Q: The target is bleomycin resistance protein: MSLAQERQLGSPVPVLRVLDGAVGREFYELLGFELLWEHRFEPDMPLYQRLRRDDVTLDLSEHYGDGVPGTVIWVPVRDVRALHAELRPKLWAHQRPGLHEDAPGGPTFTVGDPYGNHLRFCQPPE

The starting minibinder is: GINPYKPDPRLIEALKARVDEFTDEELKQIGREVFRAASEARIASAPESEREALREQFPSELEMLANRFLYLVNR

The two are predicted to dock like this:
């Protein structure tokens, strides 16, 4: 009874592997993410960062063994065409992702980060 | 881990000046070649007790380094 009344889990926070945390952060800031906090045990130890945009929180980790290279994160978007238009000029030098109107689950575009992690932005049907 | 394989900034600037001469895959392949060379040099100069660990880590990071190399050239 009491355990069934109490919510235990929140939204997952993906942990993405990066090699140079500063390069990783620069890229996600380009996508409109903001640093919430960062941590390093010592100056020569791996950096760990938490970033957020809207309701999306993700972590960037220099720790060997965190994350899986090539990870895809599926992100629901309220207005994917507006987001695509916002991000395309910011990404121009790096990539020019196409908006796939006929993707399963709704119109979708995918952005790769500097370490091969992918964010798949999709507007699901109402 | 800390990223020990930072490419030479002079190479990055030279490639930026000529970026339109390369495809993304060609730039990534240049990055892979830089990383392999740096890894071999690092292993050769490391204490014997560390060499096996360095060899085991190399394949898991190659594509991440190639992707970062492409990003740095285009940045």
């Amino acid at each position: 009874m009491s355990l069934a009344q109490e919510r235990q889990l929140g939204s997952p926070v993906p942990v993405l592997r990066v090699l140079d945390g500063a390069v990783g952060r620069e890229f996600y800031e380009l996508l409109g993410f903001e640093l919430l906090w960062e941590h390093r045990f010592e100056p020569d130890m791996p950096l760990y960062q938490r970033l957020r945009r809207d309701d999306v929180t993700l972590d960037l980790s220099e720790h060997y063994g965190d994350g899986v290279p090539g990870t895809v994160i599926w992100v629901p978007v309220r207005d994917v065409r507006a987001l695509h238009a916002e991000l395309r000029p910011k990404l121009w030098a790096h990539q020019r992702p196409g908006l796939h109107e006929d993707a399963p689950g709704g119109p979708t575009f995918t952005v790769g980060d500097p370490y091969g992690n992918h964010l798949r932005f999709c507007q699901p049907p109402e | 881990g800390i990223n020990p394989y930072k490419p030479d900034p002079r190479l990055i600037e030279a490639l930026k000046a000529r970026v339109d001469e390369f495809t993304d895959e060609e730039l990534k392949q240049i990055g892979r070649e830089v990383f392999r060379a740096a890894s071999e040099a690092r292993i050769a100069s490391a204490p014997e007790s560390e060499r096996e660990a360095l060899r085991e880590q190399f394949p898991s990071e190659l594509e991440m380094l190639a992707n970062r190399f492409l990003y740095l050239v285009n940045r």

A: All structures and binding effects here come from a computer model, not from measurement.

Q: Binder N74, in helix 3, rests against target H94. Does N74M reduce the predicted hold on the target?

A: Yes, the predicted hold is reduced. Methionine still meets H94, but binder Y71 loses its packing on target V23 and its hydrogen bond to target E26. The longer, nonpolar side chain may unsettle this end of the helix.

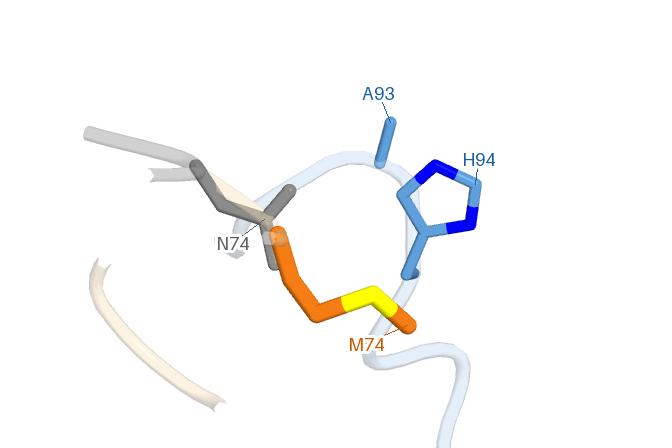
N74M beside target A93 and H94, with the old side chain gray, the new one orange and target residues blue. Dashes in these pictures mark polar contacts in a single prediction; some don't hold up in repeat predictions, and the text doesn't count them.

Q: Is binding lower or higher after N74L, at that same contact with target H94?

A: Far lower, by prediction, and the binder has no reliable placement. Both nonpolar replacements do worse, suggesting that small, polar asparagine suits this spot. The parent sequence stays unchanged.

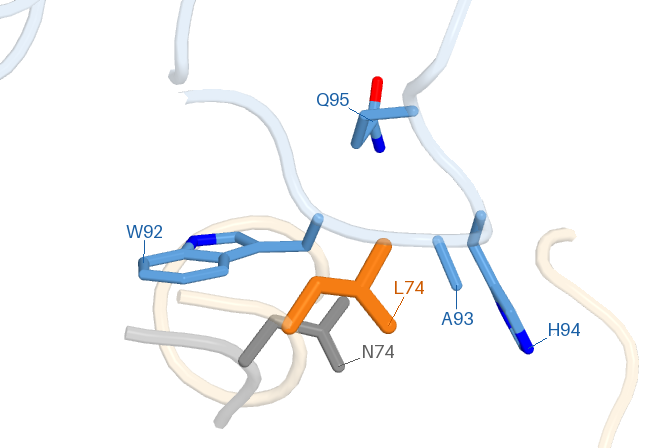
N74L with target W92, A93, H94 and Q95.

Q: Binder Y71, also in helix 3, lies against target V23, F27, H94 and P114 and hydrogen-bonds to E26. Is the Y71R mutant an improvement or a regression over the parent sequence?

A: A large predicted regression, with no convincing bound arrangement. Arginine could in principle pair with E26, but a flexible, charged chain is probably a poor substitute for a ring in this largely nonpolar pocket.

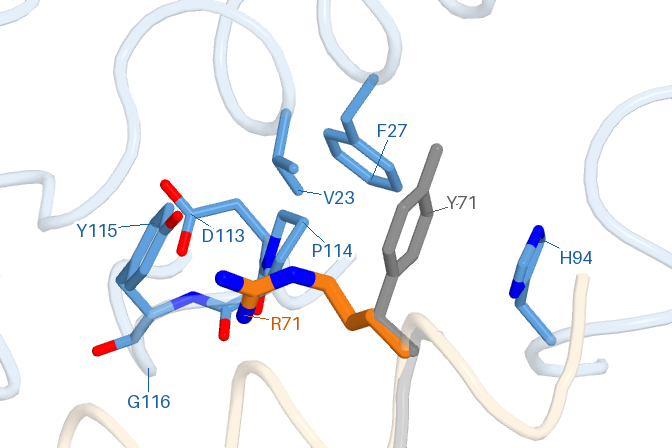
Y71R laid onto the parent's pose, with target V23, F27, H94, D113, P114, Y115 and G116.

Q: Y71F removes just the hydroxyl that bonds to target E26. Does it make the binder stick better?

A: No, computed binding stays roughly where it was, and the parent keeps tyrosine. The binder shifts, setting the ring against target F27, H94, D113 and P114. Binder R75 loses its salt bridge to target E26, while binder N67 gains a hydrogen bond to the backbone of target Y115. The ring seems to matter more than the hydroxyl.

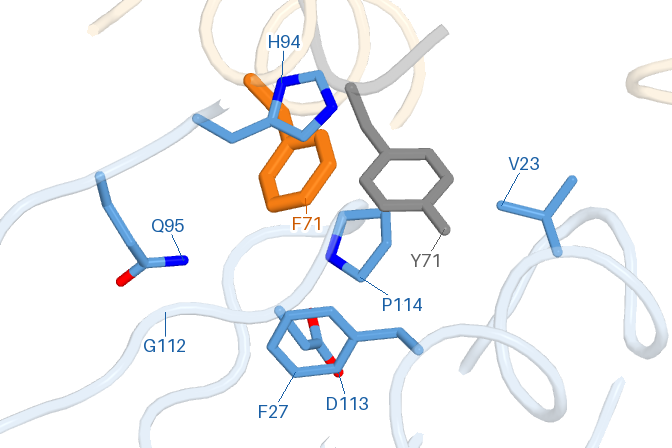
Y71F with target V23, F27, H94, Q95, G112, D113 and P114.

Q: Does Y71L, replacing the ring beside target F27 and P114 with a branched chain, sacrifice binding strength?

A: Yes, a great deal of predicted strength is sacrificed, and the model cannot place the binder with confidence. Being nonpolar is apparently insufficient: leucine lacks the reach and flat face of an aromatic ring.

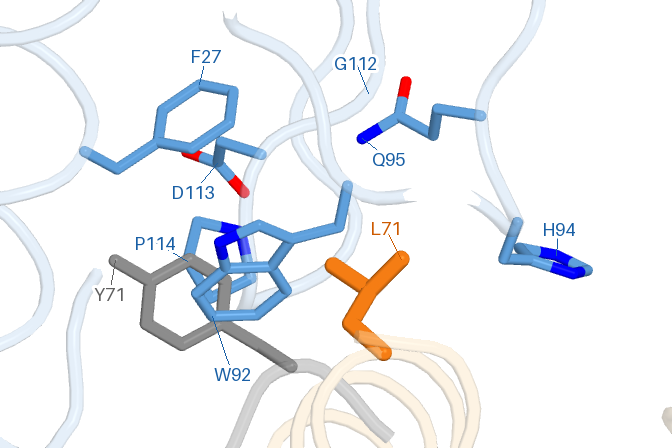
Y71L with target F27, W92, H94, Q95, G112, D113 and P114.

Q: Binder M64, in helix 3, touches target R17, L19, P69 and Y115, while binder Y71 fills the pocket by target F27. Does M64G/Y71E reduce the hold?

A: Yes, the modelled hold is greatly reduced, and no dependable complex emerges. Glycine removes a side chain and tends to loosen helices, while glutamate would bring negative charge near target E26. Either or both could be responsible.

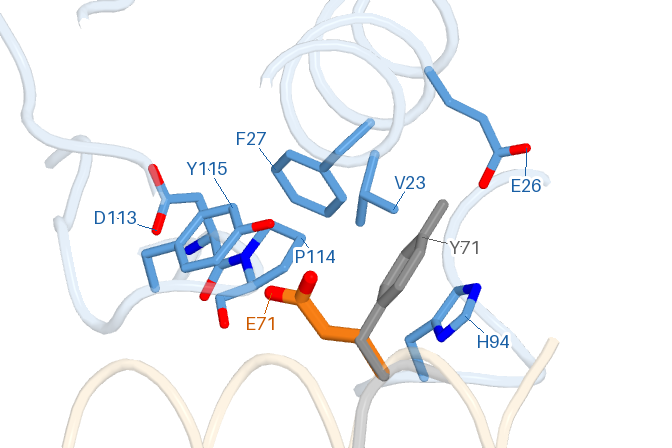
Y71E from the double mutant, laid onto the parent's pose, with target V23, E26, F27, H94, D113, P114 and Y115.

Q: Binder E61, in helix 3, forms a salt bridge with target R17 and leans on L19. Is binding lower or higher after E61D?

A: Far lower in the prediction, with the binder's position uncertain. Aspartate keeps the charge but is one carbon shorter and less comfortable in helices, so reach or helix stability may be the problem.

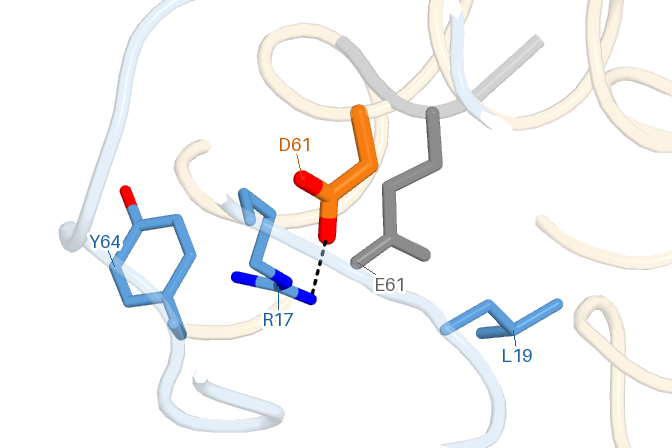
E61D with target R17, L19 and Y64.

Q: E61M/Y71K replaces both the partner of target R17 and the ring beside target F27. Is it an improvement or a regression?

A: A severe computed regression, without a trustworthy pose. Methionine cannot make the salt bridge and lysine has no ring. The other nonaromatic replacements of binder Y71 make lysine a suspect, but the two effects cannot be separated.

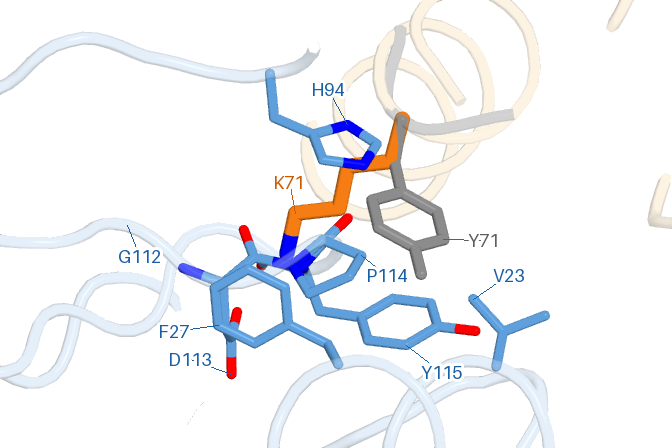
Y71K from the double mutant, laid onto the parent's pose, with target V23, F27, H94, G112, D113, P114 and Y115.

Q: Binder Q57, earlier in helix 3, sits against target Y64. Does Q57W make the binder stick better?

A: No, it makes predicted binding worse. Tryptophan still touches Y64 and finds no new partner for its bulk. The contacts do not explain the decline.

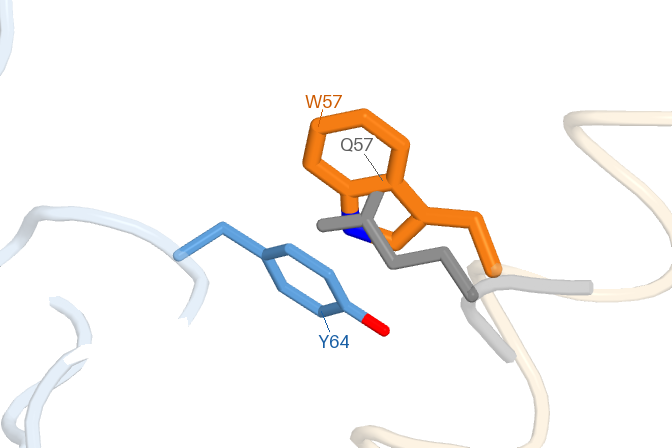
Q57W with target Y64.

Q: Does E61P, at the binder's contact with target R17 and L19, sacrifice binding strength?

A: Yes, expected strength falls sharply, and the model settles on no clear docking. Proline cannot pair with R17 and lacks the backbone hydrogen that a helix uses for bonding, so it may also distort helix 3.

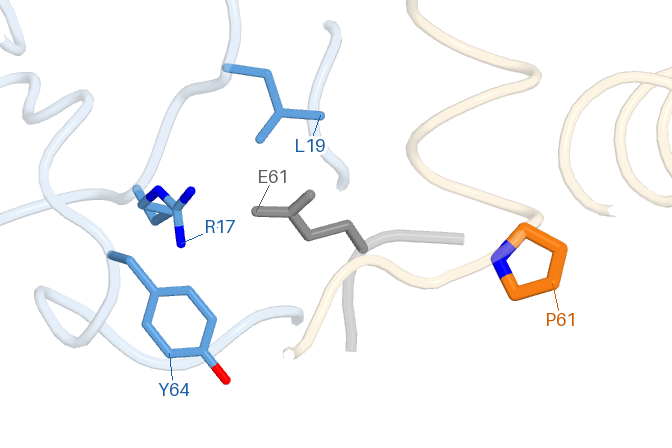
E61P laid onto the parent's pose, with target R17, L19 and Y64.

Q: Binder R68, in helix 3, packs against target Y115 and shares a backbone-to-backbone hydrogen bond with target P114. Does R68M reduce the hold?

A: No, the predicted hold becomes much firmer, and R68M enters the parent sequence. Methionine keeps both contacts and adds target V23. Binder L72 also reaches V23, binder K6 forms a salt bridge with target D20, and binder R75 now packs against target E26. An uncharged, flexible chain probably suits the nonpolar surface around V23, letting the binder sit more snugly.

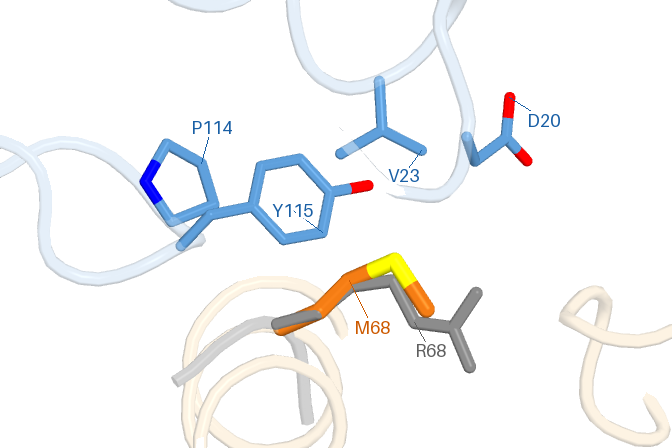
R68M with target D20, V23, P114 and Y115.

Q: Binder G1, in the opening loop, has no steady target contact, and binder E61 still meets target R17 and L19. Is binding lower or higher after G1R/E61Y?

A: Neither; it is predicted to be essentially the same, so neither mutation is kept. Binder R1 finds no lasting partner. The tyrosine hydrogen-bonds to target R17 and lies against R17, L19 and Y64. This may compensate for the salt bridge, suggesting that negative charge is dispensable here, though E61Y is not tested alone.

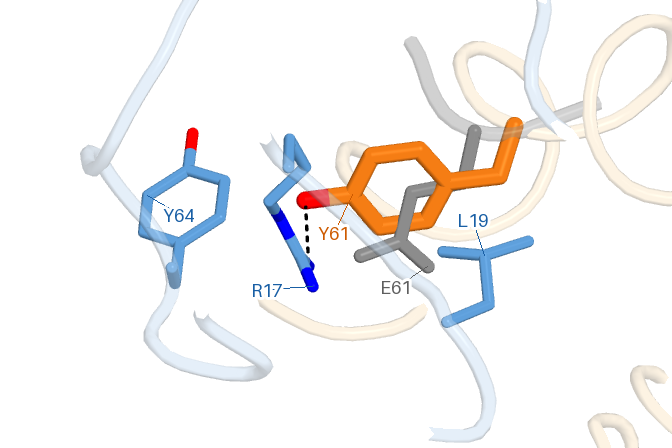
E61Y with target R17, L19 and Y64.

Q: R75, the binder's last residue, rests on target E26 and forms a salt bridge with it. Is R75E an improvement or a regression?

A: A predicted regression. The glutamate touches target H94 but sits near the like charge of E26, and binder Y71 loses its hydrogen bond to E26. Repulsion probably outweighs the new hydrogen bonds from binder G1 to target P43, through their backbones, and from binder N3 to target D20.

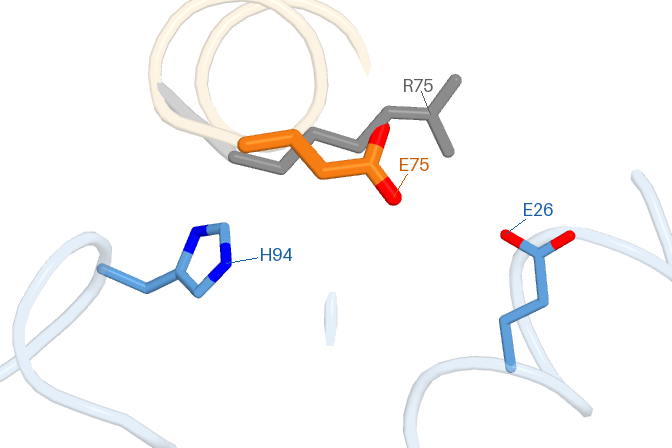
R75E with target E26 and H94.

Q: Binder M68 lies against target V23 and Y115, with a backbone bond to P114. Does M68A make the binder stick better?

A: No, it makes modelled binding far worse. Alanine retains the backbone bond and the Y115 contact but loses V23. This supports the idea that the position needs nonpolar length.

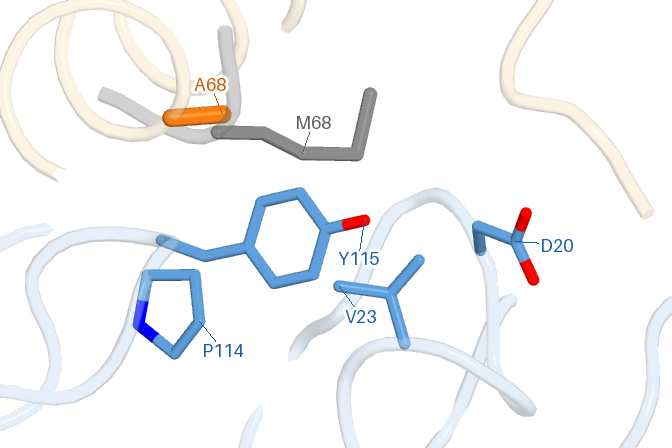
M68A with target D20, V23, P114 and Y115.

Q: Binder N67, in helix 3, only grazes target P114, Y115 and G116. Does N67H sacrifice binding strength?

A: Yes, much of the predicted strength is sacrificed. Histidine presses against Y115 and G116, and hydrogen bonds involving backbone atoms link binder E56, Y71 and R75 to target Y64, H94 and R96, respectively. However, binder M68 and Y71 both leave target V23, and binder K6 loses its salt bridge to target D20. The bulkier residue may lever the binder away from more valuable contacts.

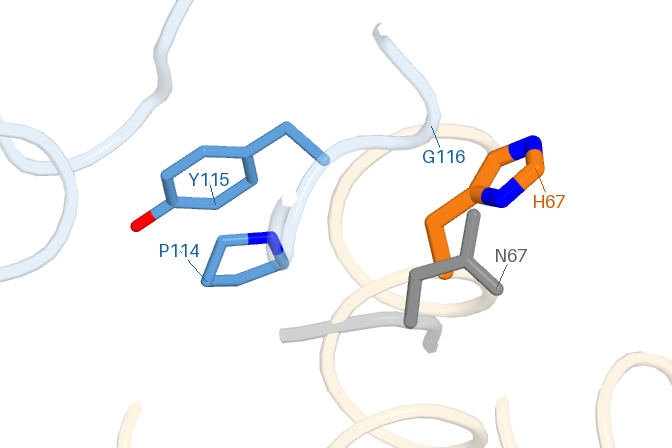
N67H with target P114, Y115 and G116.

Q: In the parent sequence, binder M64 nestles among target R17, L19 and Y115. Does M64R reduce the hold?

A: Yes, the computed hold is sharply reduced. Arginine touches the same residues plus target P69, but puts positive charge close to R17. Repulsion, together with the cost of placing a charge among nonpolar groups, is the likely cause.

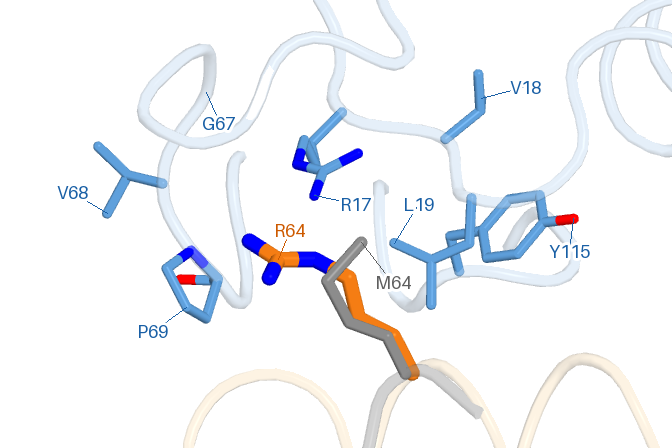
M64R with target R17, V18, L19, G67, V68, P69 and Y115.

Q: Binder G1 has no stable partner, and binder E56, in helix 3, just brushes target Y64. Is binding lower or higher after G1T/E56V?

A: Higher, by prediction, and both mutations join the parent sequence. The threonine makes only glancing contact with target D44, and the valine has no consistent target contact. That does not explain the gain, and neither mutation can be credited alone.

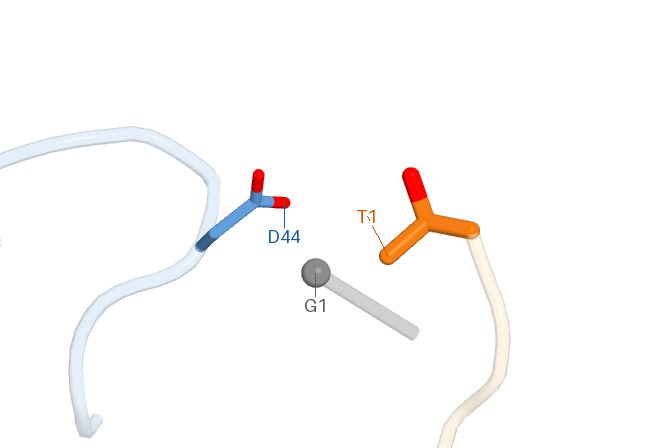
G1T with target D44, the previous binder laid onto the new pose.

Q: Binder Y71 still contacts target V23, F27, H94 and P114 and bonds to E26. Is Y71Q an improvement or a regression over this parent sequence?

A: A major predicted regression, leaving the binding arrangement unresolved. Glutamine can form hydrogen bonds, but presumably cannot replace the ring's broad packing surface.

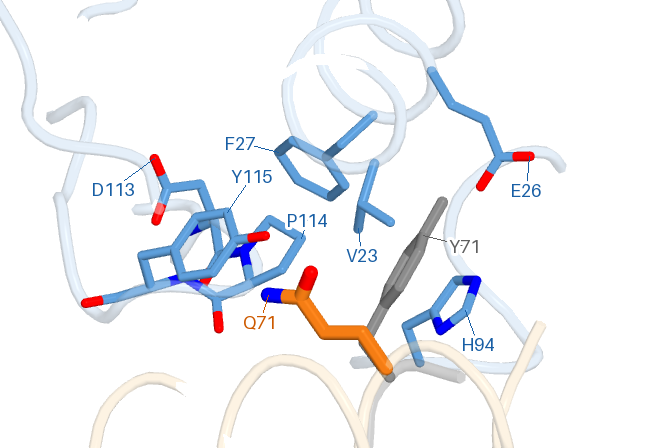
Y71Q laid onto the parent's pose, with target V23, E26, F27, H94, D113, P114 and Y115.

Q: Binder L65, in helix 3, touches target L19. Does L65F make the binder stick better?

A: Yes, it improves predicted binding and is carried forward. Phenylalanine has the same partner, L19. Its broader face may cover that nonpolar side chain more fully, though the contacts alone do not establish this.

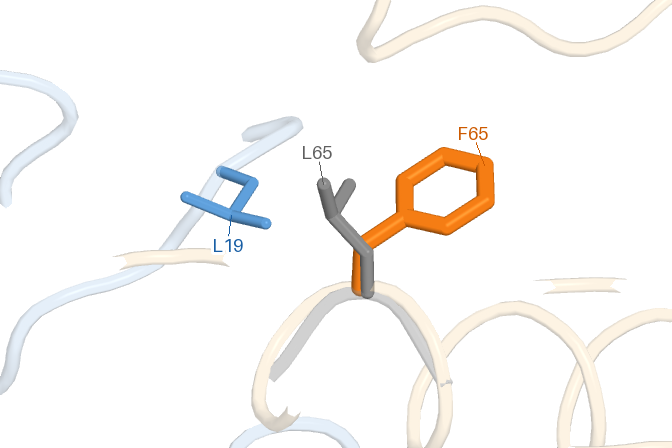
L65F with target L19.

Q: Which design comes out best overall?

A: The one carrying G1T/E56V/L65F/R68M, which has a confidently modelled interface and is predicted to bind far better than the start. Its sequence is: TINPYKPDPRLIEALKARVDEFTDEELKQIGREVFRAASEARIASAPESEREALRVQFPSELEMFANMFLYLVNR

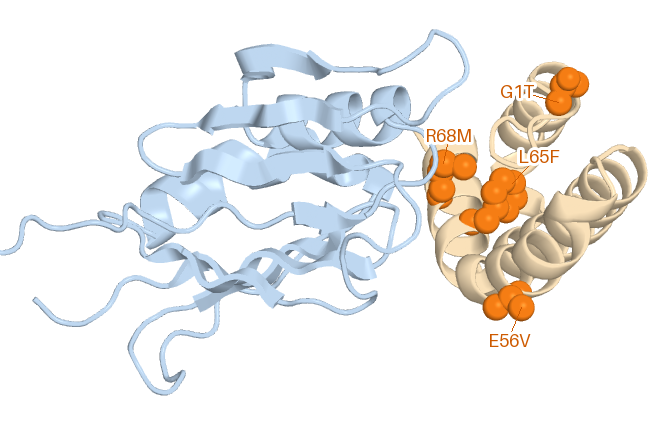
The whole final complex, with the target pale blue, the binder pale orange and side chains that differ from the start as orange spheres.

Q: What does this target want from a binder?

A: The predictions favor a helix with a nonpolar face covering target L19, V23, F27, P114 and Y115. On the binder, that means an aromatic ring at 71, either tyrosine or phenylalanine, and a long nonpolar chain such as methionine at 68, which reaches target V23 alongside binder L72. Methionine at 64 and phenylalanine at 65 cover target L19, joined by binder Y5.

Around that core, the favored design pairs binder K6 with target D20, binder E61 with target R17, and binder R75 with target E26. Binder position 61 appears to need reach and a polar group for R17, which tyrosine may also supply. The predictions also favor keeping binder Q57 against target Y64, and modest polar residues at binder positions 67 and 74.

They disfavor removing the binder's ring at 71, shortening 68, using aspartate or proline at 61, and placing like charges beside target R17 or E26. Extra bulk at binder 57 or 67 also fares poorly in the model, even when, as at 67, it creates new contacts.